The surface that this binder covers is a largely helical patch on acyl carrier protein from Actinomyces, where exposed leucines, an isoleucine and a proline lie among acidic and small polar side chains. The binder, a 94-residue minibinder, meets the patch with its first and fourth helices.

The target sequence is: MAEQSNDDVLAVITQIVSEESGVDAEDITRSTTFAQDLDVDSLGLLTIATQVEERFGVALDDSLIPTLPTVGALVDLVTAKRA

The starting binder is: SLEEYVRRALRFQLYAARPPDMSREELEAAIEIMERKLESPEYRSALAELVERGGLSEPEIRREIQRILDPLVREFLEIASSPEARREAIRIAQ

Backbone model:
Amino acid sequence: MAEQSNDDVLAVITQIVSEESGVDAEDITRSTTFAQDLDVDSLGLLTIATQVEERFGVALDDSLIPTLPTVGALVDLVTAKRA
Amino acid sequence: SLEEYVRRALRFQLYAARPPDMSREELEAAIEIMERKLESPEYRSALAELVERGGLSEPEIRREIQRILDPLVREFLEIASSPEARREAIRIAQ
Repeated sequence: MAEQSNDDVLAVITQIVSEESGVDAEDITRSTTFAQDLDVDSLGLLTIATQVEERFGVALDDSLIPTLPTVGALVDLVTAKRA
Repeated sequence: SLEEYVRRALRFQLYAARPPDMSREELEAAIEIMERKLESPEYRSALAELVERGGLSEPEIRREIQRILDPLVREFLEIASSPEARREAIRIAQ
């Protein structure tokens, strides 16, 4: 149980998003948009969400995930599920 | 499995496409109808052929999945477009 903070969640999610989008992790911030900044489509976002679920051991609500505009929104959703 | 992934992808796209005035009951009924169509022998054969073909890159597989999903998304939008079609979807889903 080495889960310190939102920073740990952000770091892990950023790496997953980087691998899916091809954008360097250092260029991804909480405000980075999936659609505009990363060109991630709905299938790409599903792939990201699935990897996030596996990594954190959480189940994310399929009705919410398609509406997430930014990487930070995904971080916040995961953080809420872990609380 | 590919079938579970495609079913989840379908739900993803329908939740994203839903009009704001569509009730939860109407939405779930329309989703159920589209999921039943995805489970039909026709769609199962299409997915099986995709798996057996092999040699496709990830972008190619995603394009094929989207090609399978597009008609279902269009039909969902037709159902969502009228209150009469929404009521019929609820009846059919029961």

All structures here, and all verdicts on whether a mutation helps, harms or preserves binding, are computed rather than measured. Each trial makes one mutation in the binder and is compared with the running best, which at first is the starting design.

What happens when Y5F removes a hydroxyl from the binder's first helix?

Predicted affinity is about the same, so the starting design stays. Tyr5 rests against the target's Leu46 and hydrogen-bonds to the backbone of its Leu43. Phenylalanine keeps only the Leu46 contact, which suggests that the ring matters more than the hydrogen bond.

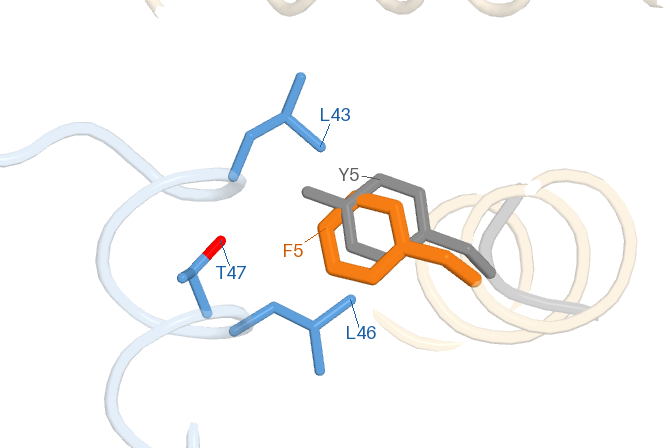
Y5F is shown near the target's Leu43, Leu46 and Thr47, with the old side chain gray, the new one orange and target residues blue. Only one of the repeated predictions is pictured each time, with dashes for its possible hydrogen bonds; some don't hold up in repeat predictions, and the text doesn't count them.

How does A16Q, farther along the same helix, fare?

Predicted affinity increases, and this design becomes the running best. Ala16 only grazes the target's Pro66, whereas the longer glutamine lies against it and donates a hydrogen bond to its backbone. The binder's Tyr15 also gains contact with Pro66, so the benefit may come from covering this edge of the patch more fully.

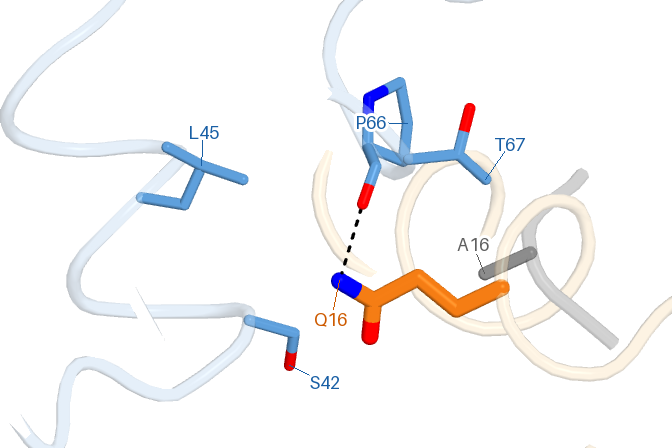
A16Q is shown with the target's Ser42, Leu45, Pro66 and Thr67.

What does P20E do in a binder loop?

It is expected to reduce affinity and is discarded. Neither proline nor glutamate has a lasting contact with the target, so the interface offers no explanation. Proline's rigidity may help hold the loop in shape.

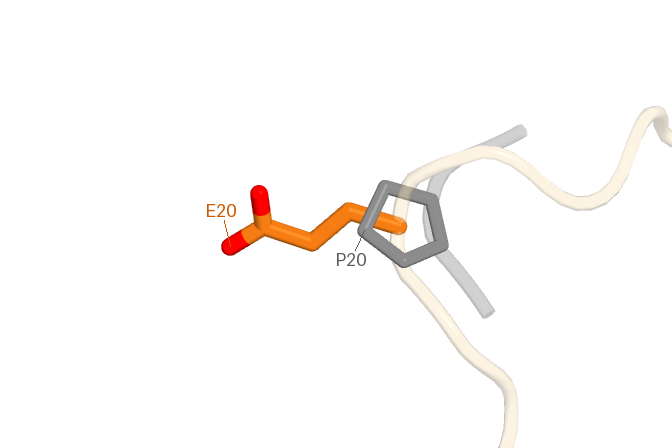
P20E is shown with no target residue close enough to draw.

What if F12I trades a first-helix ring for a branched side chain?

The mutation is predicted to stabilize the complex and is carried forward. Phe12 touches the target's Leu45, Leu46, Asp62, Ile65 and Pro66, and isoleucine keeps all but Leu45. Elsewhere, the binder's Tyr5 gains a hydrogen bond to the target's Thr47, while Pro66 loses its contact with Tyr15 and its hydrogen bond from Gln16. The smaller side chain may let the helix settle more comfortably on this mostly nonpolar spot.

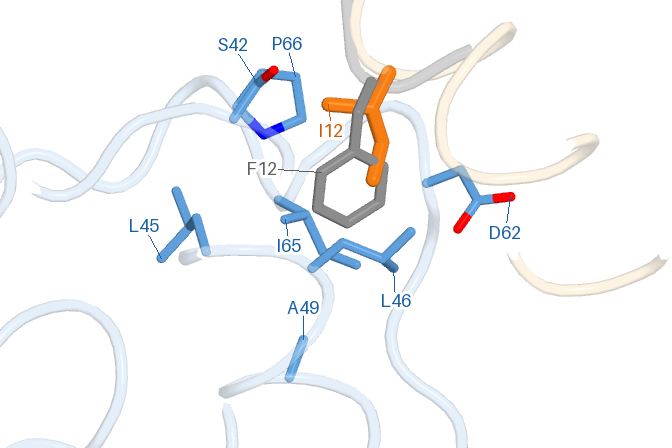
F12I is shown among target residues including Leu45, Leu46, Asp62, Ile65 and Pro66.

How does the design respond to V51A in its third helix?

Predicted affinity is essentially unchanged, and valine stays. Neither side chain engages the target consistently, so trimming this one removes nothing evident from the interface.

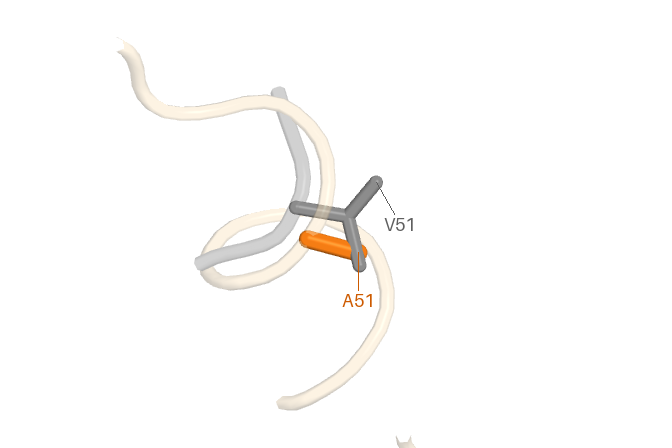
V51A is shown without target residues, as none lies near enough.

What comes of Q13R, which adds a positive charge to the first helix?

Predicted affinity is lower, and glutamine is retained. Gln13 hydrogen-bonds to the target's Ser42, but arginine finds no stable partner. The binder's Arg62 also loses its hydrogen bond to the target's Thr47. New contacts from the binder's Ala9 and Gln66 to the target's Leu43 apparently fail to compensate.

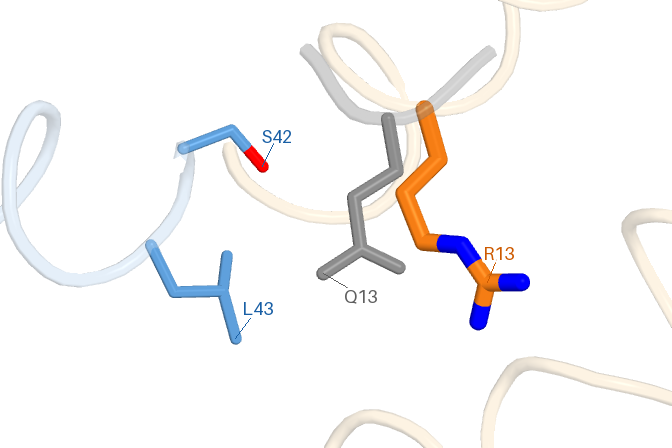
Q13R is shown beside the target's Ser42 and Leu43.

Where does I12L, a swap between isomers, leave the design?

It is inferior by the score, so Ile12 remains. Leucine still meets the target's Leu46, Ile65 and Pro66 but loses Asp62. Because the two side chains share size and nonpolar character, the position of the branch probably affects the fit.

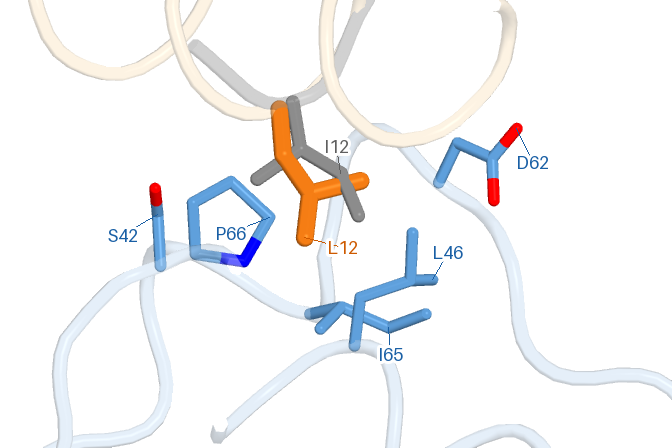
I12L is shown with the target's Leu46, Asp62, Ile65 and Pro66.

What is the effect of A17F, which adds a ring to the first helix?

Predicted affinity holds about level, and the mutation is not adopted. Like alanine, phenylalanine makes no persistent target contact here, so its extra nonpolar surface seems to go unused.

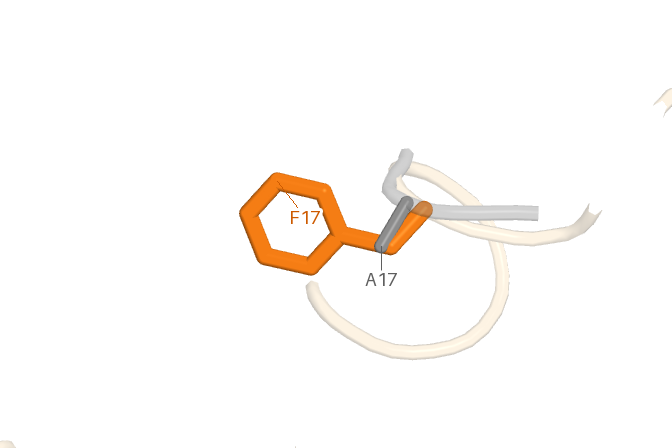
A17F is shown with no target residue in drawing range.

What follows when R8K exchanges one positive residue for another in the first helix?

Predicted affinity decreases sharply, and arginine stays. Arg8 forms salt bridges with the target's Glu53 and Asp62, hydrogen-bonds to the Leu60 backbone, and lies along Leu46 and Asp62. With lysine, the binder cannot be placed reliably, so its contacts are unknown. Arginine's broad guanidinium group can engage several partners at once, which lysine's single amine probably cannot match.

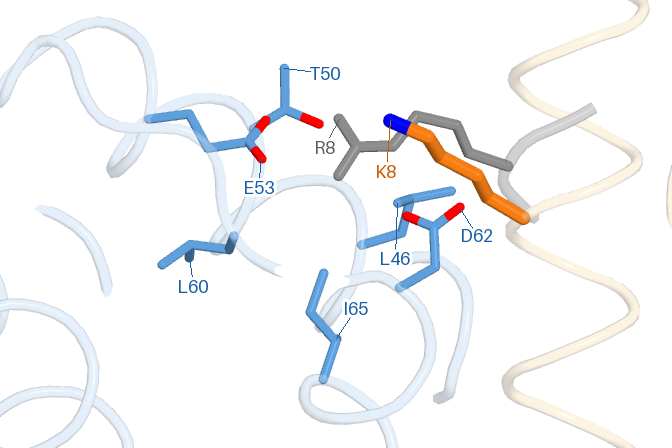
R8K is shown with target residues including Leu46, Glu53, Leu60 and Asp62.

How does Q16E, turning an amide into an acid, compare?

The two designs are about equal by the score, and the running best keeps glutamine. Gln16 sits against the target's Pro66, while glutamate only brushes Pro66 and Ser42. Close contact with the proline therefore seems dispensable for a polar side chain of this size.

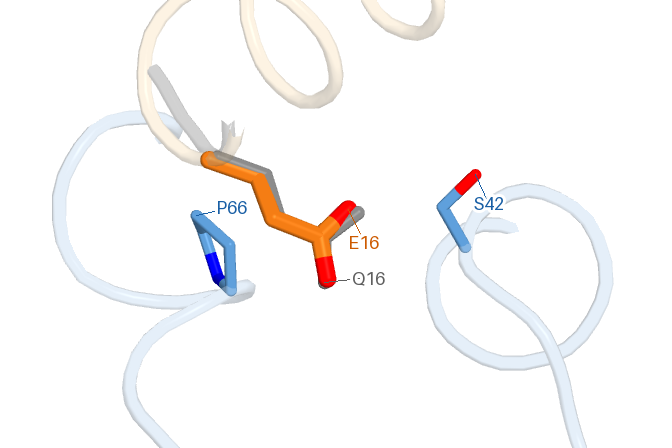
Q16E is shown near the target's Ser42 and Pro66.

What about placing an acid near the start of the helix with Y5E?

This is predicted to destabilize the complex greatly and is dropped. Tyr5 covers the target's Leu46 and hydrogen-bonds to Thr47 and the Leu43 backbone. Glutamate loses both bonds and scarcely reaches Leu46. A carboxylate is likely a poor substitute for a ring beside leucine, particularly on an acidic target.

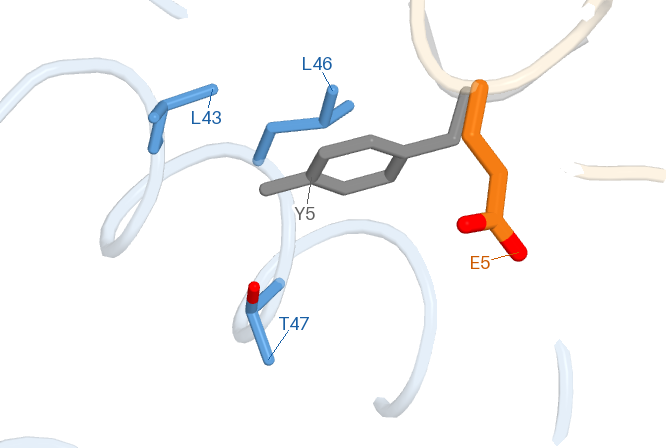
Y5E is shown with the target's Leu43, Leu46 and Thr47.

What does a large aromatic side chain do in Q16W?

Predicted affinity decreases, so Gln16 stays. Tryptophan keeps the contact with the target's Pro66 and adds Ser42, but a salt bridge that the running best makes between its Arg11 and the target's Asp62 is lost. The bulky ring may shift the helix enough to cost more than it adds.

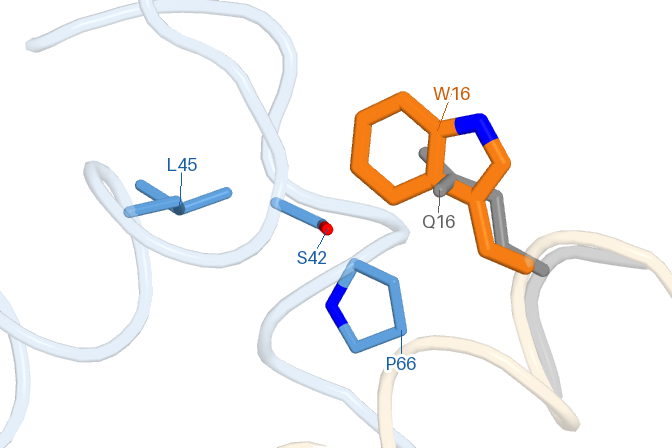
Q16W is shown beside the target's Ser42, Leu45 and Pro66.

And the same residue one helical turn earlier, in I12W?

The result is far inferior by the score, and isoleucine is kept. Tryptophan retains the partners of Ile12, adds the target's Leu45 and Ala49, and hydrogen-bonds to Asp62. The binder's Gln16 regains its bond to the Pro66 backbone, but its Arg11 again loses the salt bridge to Asp62. These contacts do not readily explain so large a drop, though crowding at the center of the interface could.

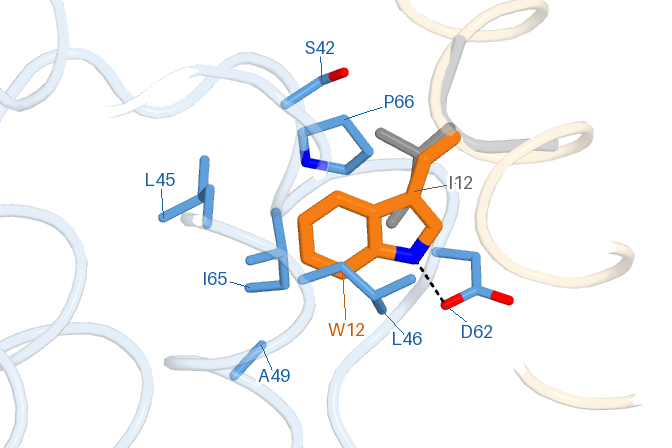
I12W is shown among target residues including Leu45, Leu46, Ala49 and Asp62.

How does Y5F fare now that the binder carries A16Q and F12I?

Predicted affinity is higher, and the mutation joins the running best. Phe5 stays on the target's Leu46 and gives up tyrosine's hydrogen bonds to Thr47 and the Leu43 backbone, so no new contact accounts for the gain. Perhaps those bonds no longer repay the cost of taking the hydroxyl out of water. The same mutation was neutral in the starting design, so its effect depends on the rest of the binder.

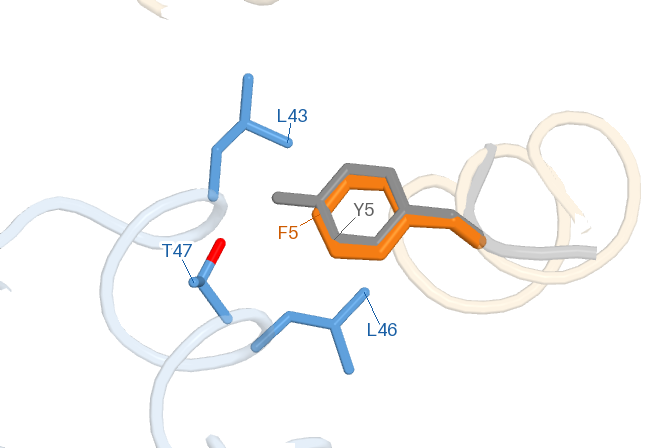
Y5F is shown beside the target's Leu43, Leu46 and Thr47.

What happens when F5V puts a smaller nonpolar residue there?

It is expected to reduce affinity substantially, and Phe5 remains. Phenylalanine lies against the target's Leu46, which valine hardly reaches. Together with the glutamate result, this suggests that the position needs the reach and broad face of a ring.

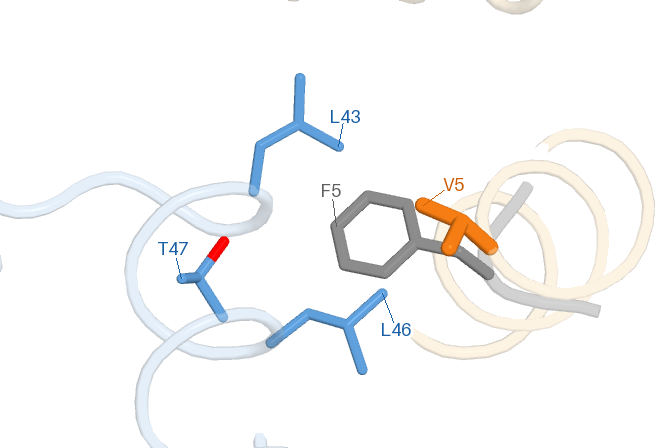
F5V is shown near the target's Leu43, Leu46 and Thr47.

What does Y15R, replacing a first-helix ring with a positive charge, bring?

Predicted affinity is lower, and the mutation is set aside. Tyr15 lies across Asp62 and Ser63 in a target loop, whereas arginine keeps only Ser63. It forms no salt bridge with Asp62, so the new charge apparently does not make up for the lost ring.

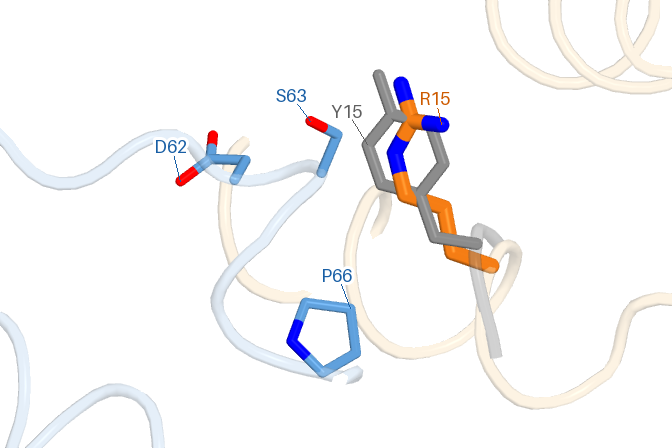
Y15R is shown with the target's Asp62, Ser63 and Pro66.

How does lysine behave at that position, in Y15K?

It is predicted to destabilize the complex, so tyrosine stays. Lysine loses the target's Asp62 and Ser63 and finds no regular partner. The binder's Ile12 also parts from the target's Ile65, and its Gln13 and Arg62 lose their hydrogen bonds to Ser42 and Thr47. New contacts from Phe5 to the target's Thr47 and from Arg62 to its Gly44 suggest that the binder shifts without the ring.

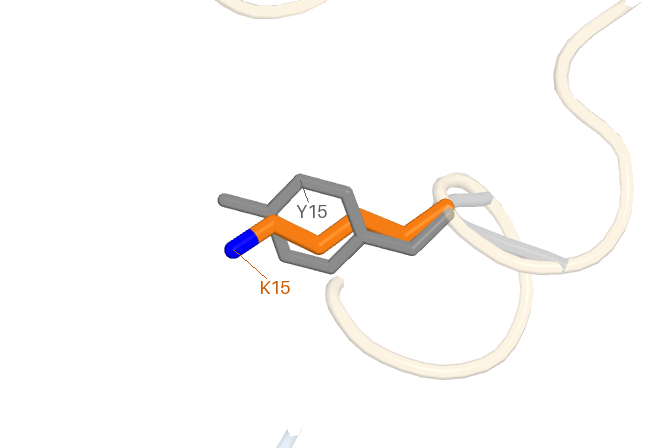
Y15K is shown with the old binder laid onto the new pose and no target residue close enough to draw.

The best design overall carries A16Q, F12I and Y5F. Its predicted affinity is much higher than that of the starting binder, and its interface is modelled with confidence.

Its sequence is: SLEEFVRRALRIQLYQARPPDMSREELEAAIEIMERKLESPEYRSALAELVERGGLSEPEIRREIQRILDPLVREFLEIASSPEARREAIRIAQ

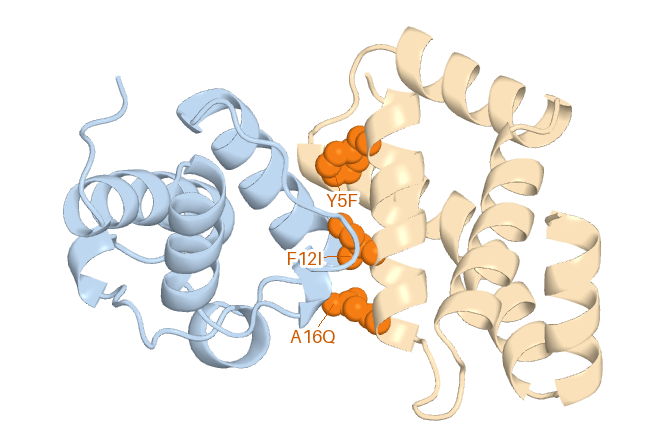
The whole final complex is shown with the target pale blue, the binder pale orange and the side chains from Y5F, F12I and A16Q as orange spheres.

What, then, does this target want from a binder?

The predictions favor a first helix that covers the target's Leu46 and engages the acidic residues nearby. On the binder, that means an aromatic ring at position 5, preferably phenylalanine in the final setting, and arginine at 8 to bridge the target's Glu53 and Asp62. Isoleucine does best at 12, tyrosine at 15 against the target's loop, glutamine at 13 for the target's Ser42, and a medium-sized polar residue at 16 near its Pro66.

The binder's Arg11 pairs with the target's Asp62. From the fourth helix, the binder's Arg62 and Ile65 cover the target's Leu43, with Arg62 also engaging Glu20 and Thr47, although no trial mutates these binder residues.

The predictions disfavor tryptophan at 12 or 16, leucine at 12, valine or glutamate at 5, lysine at 8, glutamate in place of Pro20, and the positive residues tried at 13 and 15. Even on this acidic target, they favor side chains that fit their site over added bulk or added positive charge.